# Mutating a minibinder against L-fucose mutarotase 3

The target was L-fucose mutarotase 3.

Target sequence: MALKNIPGILCPDLLWILSAMGHGDEIAIVDKNFSACRVSKKTVSGKLVSMNAASATDAIEAILAVMPLDHFVEQPLMHMEDPDQPGIMLSVHADVELLCSGAEKRSITSRPIERFAYYPMAESCFAVVQTGEIRPYGNFILKKGVV

Starting minibinder: MSLSKMLNMIESAGGNPGVMYIFRYVVALKNAMKKFPELKKEHEKSARIILRFGDEQSKVLDEKAKKEGDTDDIKTLKETIKLLAEYVRKLMAQ

This is the structural model for those sequences.
């Protein structure tokens, strides 16, 4: 749907989700291989958006053009940790950290989440967006702020 | 120039959070390219994101130099950003 000043990859369902989320609600942005159908059914909205042609960085960049990140927590960005490299920022994690910092015009560091702890945290999100990201552990949670 | 020498430059200038982030992300990109050489489009996008951030940090340092003087530390940090950017471009040319 053509809208002024809205990134074209944001489909109507995703725009609804981003608008319906309140301050402090979270959205999971996950890779191509994530069990998104199962996890999304447990989320607040029960909604899954598929963005198979977009990388995690494409999807998140577009979301950040319209959704503010929370200022009342230290880390409104979170990522799934590689269990074989705990504490290590992978390139996909670094890309998203830089995108968030740019969009919010402040230093945003991403909070690592242990791989298996990621799933119950994603189930507590408002919705799930599954991207075409093929880099492993390209799974994130963003916390909505205020305008 | 090697990444270890560039890290030494950052530390010798008293450190800098923004420049240290650039360094760490260049290391992350290098490791990702080594592990997944077939993901060329993804690595190119990562490189562009890192280079854009580097340009932003260089401008921050330019403004600091205008207000506080272009100290040896600031000069070293700006040179390190330049060297990190050249390193990224060499990685992309492989």
């Amino acid at each position: 749907m053509a809208l002024k000043n809205i990134p074209g990859i944001l489909c109507p369902d995703l725009l609804w989700i981003l608008s319906a989320m309140g301050h402090g609600d979270e959205i999971a942005i996950v890779d191509k291989n994530f069990s998104a159908c199962r996890v999304s059914k447990k989320t607040v909205s029960g909604k899954l958006v598929s963005m198979n042609a977009a990388s995690a960085t494409d999807a998140i960049e577009a979301i950040l053009a319209v959704m503010p990140l929370d200022h009342f927590v230290e880390q409104p960005l979170m990522h799934m940790e590689d269990p074989d490299q705990p504490g290590i920022m992978l390139s996909v994690h670094a890309d998203v950290e830089l995108l968030c910092s740019g969009a919010e015009k402040r230093s945003i560091t991403s909070r690592p989440i242990e791989r298996f702890a990621y799933y119950p945290m994603a189930e507590s999100c408002f919705a799930v967006v599954q991207t075409g990201e093929i880099r492993p552990y390209g799974n994130f949670i963003l916390k909505k702020g205020v305008v | 120039m090697s990444l270890s020498k560039m890290l030494n430059m950052i530390e010798s200038a008293g450190g800098n959070p923004g420049v240290m982030y650039i360094f760490r992300y260049v290391v992350a990109l290098k490791n990702a390219m080594k592990k997944f050489p077939e993901l060329k489009k993804e690595h190119e996008k990562s490189a562009r994101i890192i280079l854009r951030f580097g340009d932003e940090q260089s401008k921050v340092l330019d403004e600091k130099a205008k207000k506080e003087g272009d100290t040896d530390d600031i000069k070293t940090l700006k040179e390190t950003i330049k060297l990190l950017a050249e390193y990224v471009r060499k990685l992309m040319a492989q």

Nothing here was measured: every structure and every effect on binding came from computational prediction.

## Step 1: L29S

Leu29, on the binder's second helix, only grazed the target's Ser91. Its mutation to serine appeared, in the prediction, to impair binding severely, and the starting design remained the parent.

The variant could not be placed on the target with any confidence. So faint a contact hardly explained the loss, but the leucine may have supported the binder's own fold in a way that a small polar side chain could not.

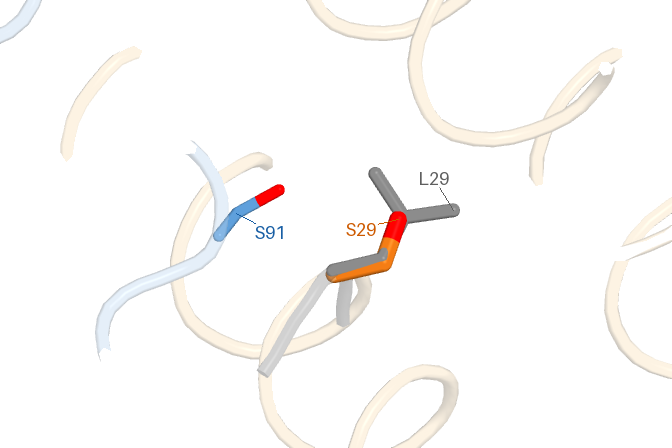
L29S near target Ser91, with the variant laid onto the parent's pose, the old side chain in gray, the new one in orange and the target in blue. Throughout, dashed lines are the polar contacts of just the one model drawn; some don't hold up in repeat predictions, and the text doesn't count them.

## Step 2: K35Y

Lys35, at the end of the binder's helix 2, brushed Gln85 in a target loop. As a result of K35Y, predicted affinity fell sharply, and the mutation was dropped.

Again no reliable binding arrangement emerged. A rigid ring may have suited this spot less well than a flexible, charged chain, though the contacts did not reveal the cause.

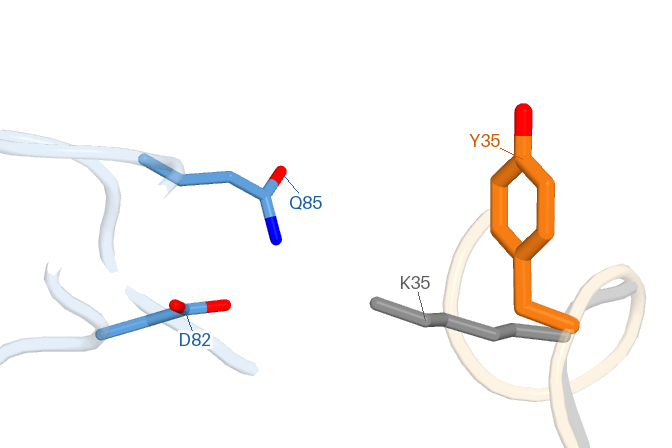
K35Y near target Asp82 and Gln85, with the variant superposed on the parent's pose.

## Step 3: F36Y/E42G

Phe36, in the binder loop after helix 2, rested on target Pro136, while Glu42 on helix 3 lay against target Ile134 and Arg135. Basically, F36Y/E42G pushed modelled binding downward, so the parent stayed.

Tyr36 kept the proline contact, but Gly42 scarcely reached Arg135. The binder's Leu39 now leaned on that arginine, and its Ser46 lost a hydrogen bond to it. Glycine was the likelier culprit, since it removes a side chain and tends to loosen helices, but the two mutations were not separated.

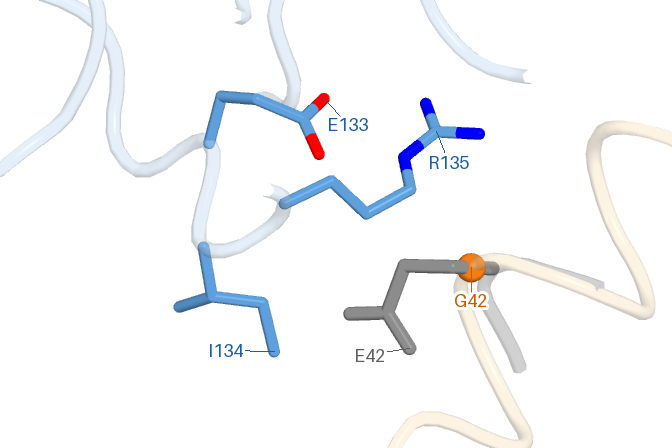
E42G with target Glu133, Ile134 and Arg135.

## Step 4: I22L

Ile22, on binder helix 2, had no lasting contact with the target. Once it became leucine, binding was expected to rise far above the parent's, and this variant became the new parent.

Leu22 made no consistent contact either. Elsewhere, binder Lys45 settled against target Thr57, and binder Ser46 lost its hydrogen bond to target Arg135, which suggested that bond was dispensable. The benefit was presumably indirect: leucine favors helices more than β-branched isoleucine does, and it may have fitted better within the binder.

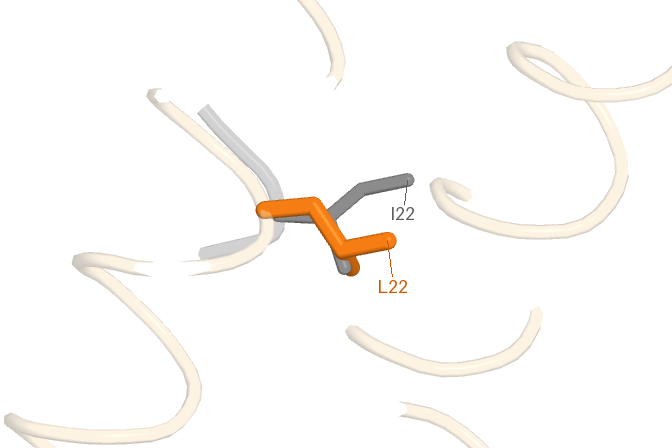
I22L, with no target residue near enough to be drawn.

## Step 5: L29I/F53V

Binder Leu29 lightly touched target Ser91, and Phe53 on helix 3 covered Leu98 on a target helix. L29I/F53V appeared to weaken predicted binding greatly and was discarded.

Ile29 still grazed Ser91, but Val53 lost hold of the target and the pose shifted. Binder Tyr21 moved onto Leu98, and binder Tyr25 switched its hydrogen bond from target Glu97 to Asp95. The binder's Lys45 let go of target Thr57 and Glu61. Valine was probably too short to replace the ring over Leu98, although β-branching at position 29 could also have hurt.

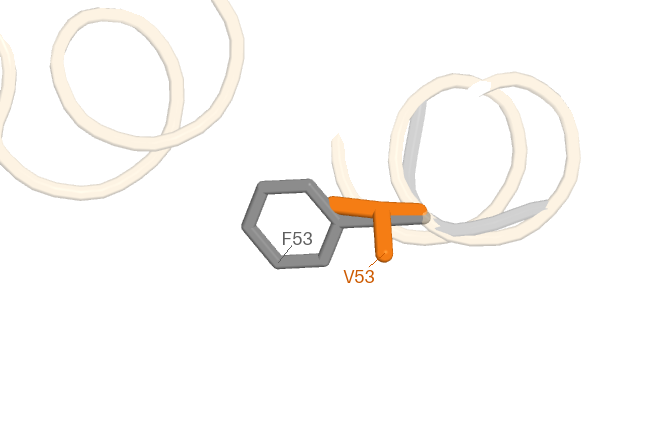
F53V, with the parent laid onto the new pose and no target residue close enough to show.

## Step 6: K45M/I49F

On binder helix 3, Lys45 lay against target Thr57 and formed salt bridges with Asp58 and Glu61, while Ile49 nestled among target Asp95, Leu98 and Leu99. As a result of K45M/I49F, computed affinity decreased, and the parent was retained.

Met45 kept Thr57 but could form no salt bridges. Phe49 met Thr57 and Asp95 while giving up both leucines. New contacts from binder Tyr21 to target Thr109 and from binder Tyr25 to target Met89 did not compensate. The lost charge pairing, a poor fit of the larger ring, or both could have been responsible.

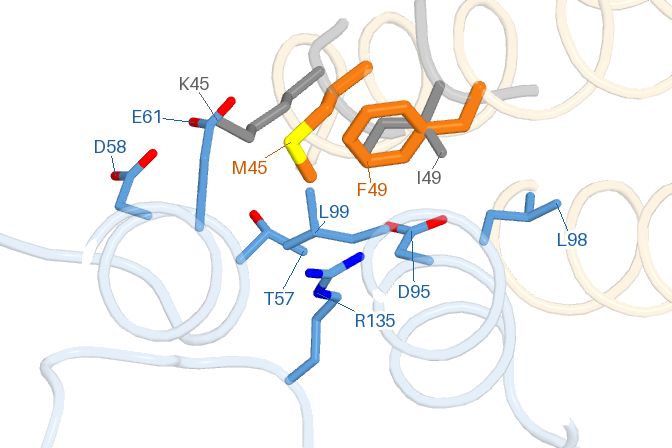
K45M/I49F among target Thr57, Asp58, Glu61, Asp95, Leu98, Leu99 and Arg135.

## Step 7: Y21L/F36Y

Tyr21 on binder helix 2 just reached target Thr109, and the binder's Phe36 sat on target Pro136. Basically, Y21L/F36Y pushed predicted binding upward, and both mutations joined I22L in the parent.

Leu21 skimmed target Glu97, and Tyr36 stayed on the proline. Binder Tyr25 gained packing against target Met89 and Glu97, as did binder Ile49 against target Thr57. A smaller residue at position 21 may have let the helices seat better, but neither mutation was tested alone.

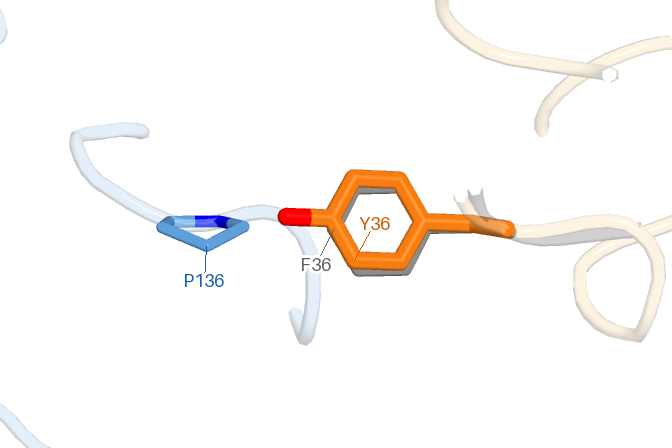
F36Y beside target Pro136.

## Step 8: A32K/L39V

Ala32 on binder helix 2 made glancing contact with target Ser91, and Leu39 in the following loop leaned on target Ile134 and Arg135. With A32K/L39V in place, binding was expected to drop far below the parent's, so neither mutation was kept.

The prediction gave no trustworthy pose to inspect. Plausibly, lysine was too long for the space near Ser91, or valine too short to reach the target loop.

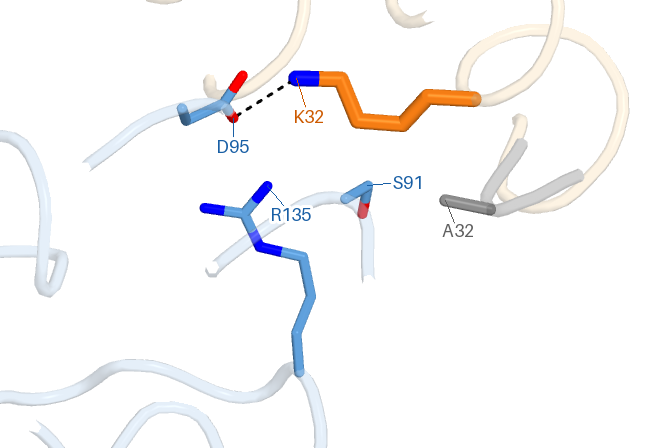
A32K with target Ser91, Asp95 and Arg135.

## Step 9: V60E

Val60, farther along binder helix 3, did not engage the target consistently. V60E appeared to have essentially no effect on modelled binding and was not carried forward.

Glu60 likewise found no stable partner, so the position probably lay outside the interface, where a charge could be tolerated.

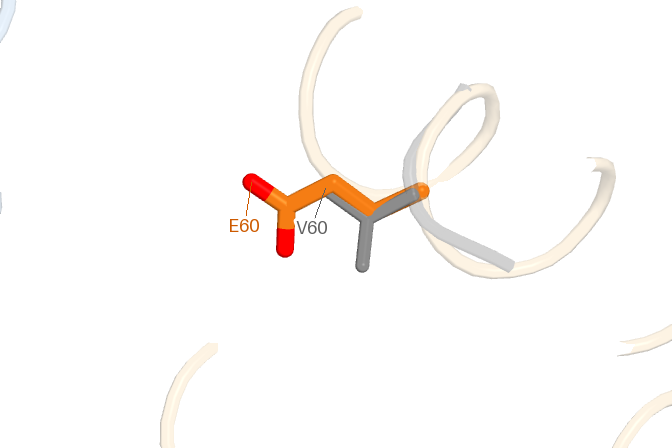
V60E, with no target residue within drawing range.

## Step 10: Y25A/M92V

Tyr25 on binder helix 2 spread across target Met89, Ala94, Glu97 and Leu98 and hydrogen-bonded to Glu97. Met92, on binder helix 4, had no regular target contact. As a result of Y25A/M92V, predicted affinity increased, and the variant became the parent.

Ala25 touched only Leu98, and Val92 remained off the interface. However, the backbone of binder Gly18 now hydrogen-bonded to target Ser107, binder Leu21 packed against the same serine, and binder Ile50 reached Leu98. The salt bridge from binder Lys45 to target Glu61 was lost. For all its contacts, the tyrosine may have propped the two proteins apart, although a contribution from M92V could not be excluded.

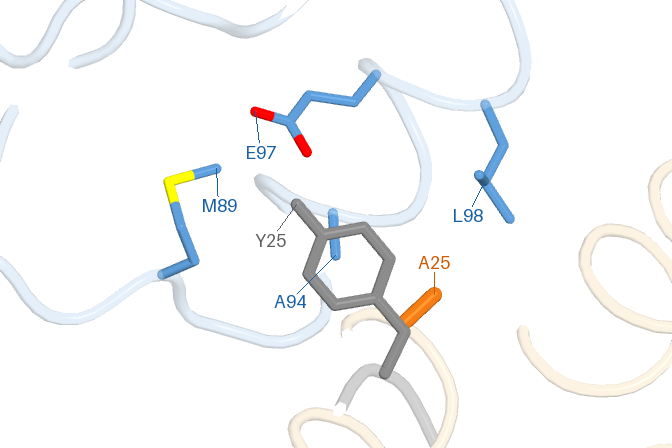
Y25A facing target Met89, Ala94, Glu97 and Leu98.

## Step 11: A25F/L29I

In the parent, Ala25 contacted target Leu98 and Leu29 brushed target Ser91. Basically, A25F/L29I drove computed binding steeply downward, and the parent stood.

Phe25 covered target Ala94, Glu97 and Leu98, but binder Gly18 and Leu21 lost target Ser107, and binder Ala28 came off Ser91. This fitted the idea of a ring at position 25 acting as a wedge. Still, every variant that replaced Leu29 had fared badly, so the isoleucine may have shared the blame.

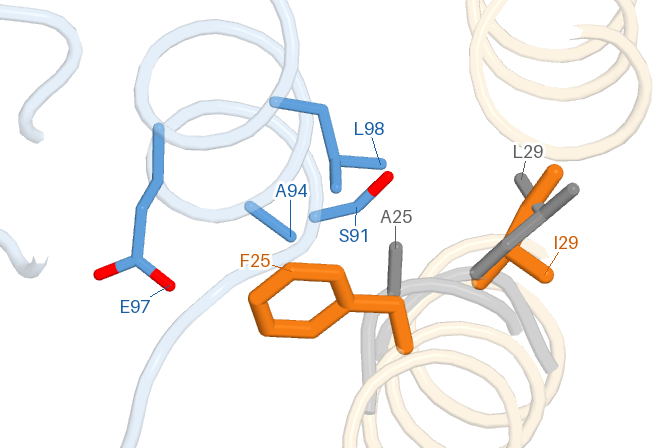
A25F/L29I with target Ser91, Ala94, Glu97 and Leu98.

## Step 12: R52K

Arg52 on binder helix 3 formed a salt bridge with target Glu61. Once R52K was introduced, binding was expected to stay about level with the parent's, and arginine was retained.

Lys52 made the same bridge, suggesting that either long, positively charged side chain could serve here.

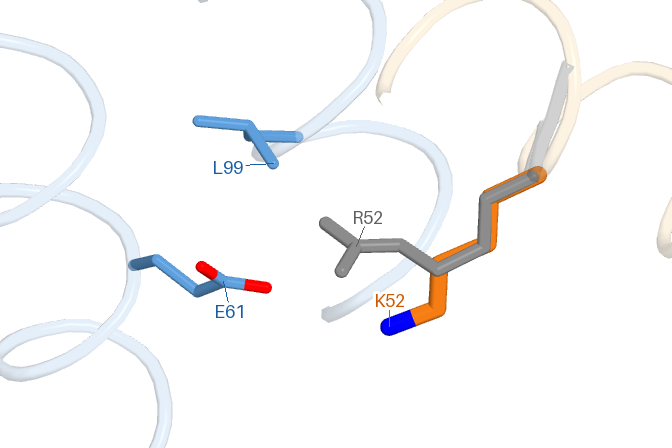
R52K near target Glu61 and Leu99.

## Step 13: Y36F/K45E

Binder Tyr36 rested on target Pro136, while binder Lys45 by now hydrogen-bonded to target Ser55 and paired with Asp58. Y36F/K45E appeared to leave predicted binding roughly unchanged, and the parent was kept.

Phe36 preserved the proline contact. Glu45 lost both of the lysine's interactions and put a negative charge near Asp58, so the contacts did not explain the level result. Solvent may have screened the repulsion, or Y36F may have offset a loss. In hindsight, this cast more suspicion on I49F in step 6.

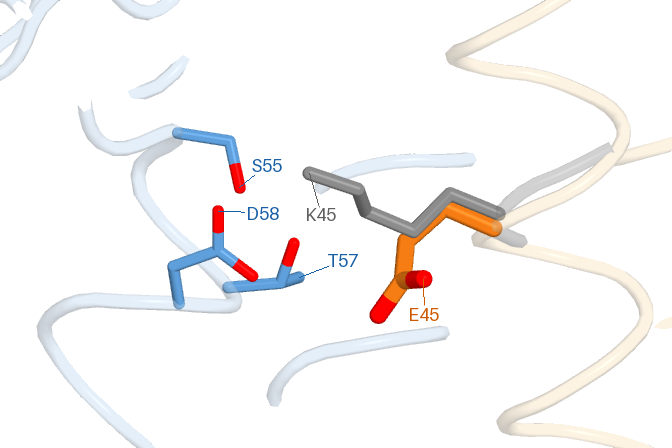
K45E with target Ser55, Thr57 and Asp58.

## Step 14: A28S/E56R

Ala28 on binder helix 2 sat against target Ser91, and Glu56 on helix 3 scarcely met target Gly102. After A28S/E56R, modelled affinity held about steady, and neither mutation was adopted.

Ser28 kept the Ser91 contact and added a hydrogen bond to the backbone of target Met89. Arg56 lay against Gly102 but approached the similarly charged Lys105 of the target. Gains and costs may have cancelled, or each may simply have been small.

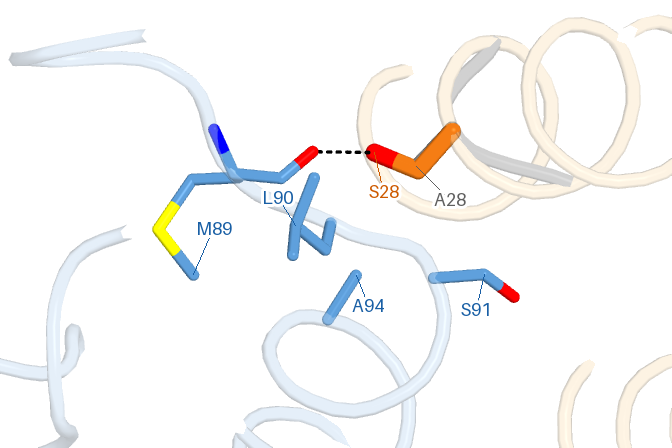
A28S beside target Met89, Leu90, Ser91 and Ala94.

## Step 15: A32L/Y36V

Binder Ala32 grazed target Ser91, and the ring of binder Tyr36 lay on target Pro136. Basically, A32L/Y36V sent predicted binding far downward, and the variant was set aside.

Leu32 pressed against Ser91, while Val36 lost the proline. The binder's Gly18, Ala28 and Leu39 also lost their contacts with target Ser107, Ser91 and Ile134, respectively. A salt bridge from binder Lys35 to target Asp82 and a restored hydrogen bond from binder Ser46 to target Arg135 did not make up for this. Leucine may have lifted helix 2 while valine loosened the loop, but their shares could not be separated.

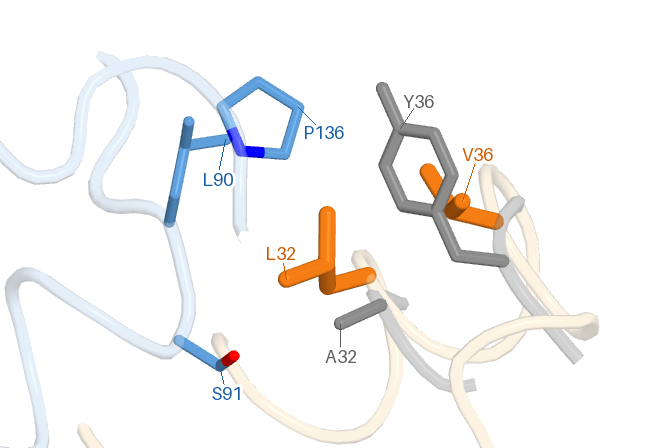
A32L/Y36V with target Leu90, Ser91 and Pro136.

## The resulting design

The best design was the parent from step 10, carrying Y21L/I22L/Y25A/F36Y/M92V. It was predicted to bind far better than the starting design, with a confidently modelled interface.

Final sequence: MSLSKMLNMIESAGGNPGVMLLFRAVVALKNAMKKYPELKKEHEKSARIILRFGDEQSKVLDEKAKKEGDTDDIKTLKETIKLLAEYVRKLVAQ

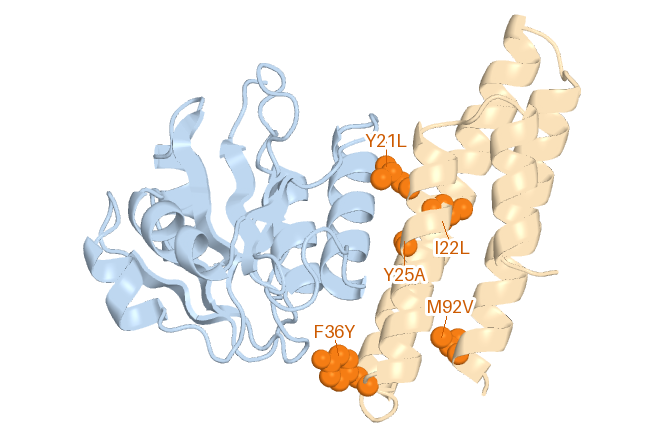
The whole final complex, with the target in pale blue, the binder in pale orange and the side chains that differ from the start as orange spheres.

## What this target wants from a binder

The predictions favored hydrophobic cover for target Leu98, supplied by Ile49, Ile50 and Phe53 on binder helix 3. Around this patch, binder Ser46 hydrogen-bonded to target Ser91 and Asp95, and either arginine or lysine at position 52 paired with target Glu61. The charge at binder position 45 seemed more negotiable.

On helix 2, they favored alanine at positions 25 and 32, alanine or serine at 28, and leucine at 21, 22 and 29. In that arrangement binder Gly18 and Leu21 reached target Ser107. Leu22 gave the only gain traceable to a single mutation, despite lying off the interface. At the target's Ile134–Pro136 loop, the favored binder residues were phenylalanine or tyrosine at 36, together with Leu39 and Glu42.

The predictions argued against replacing Leu29 or putting tyrosine at binder position 35. On the weaker evidence of paired mutations, they also discouraged bulk at 25 or 32, a ring at 49, glycine at 42, and valine at 36, 39 or 53.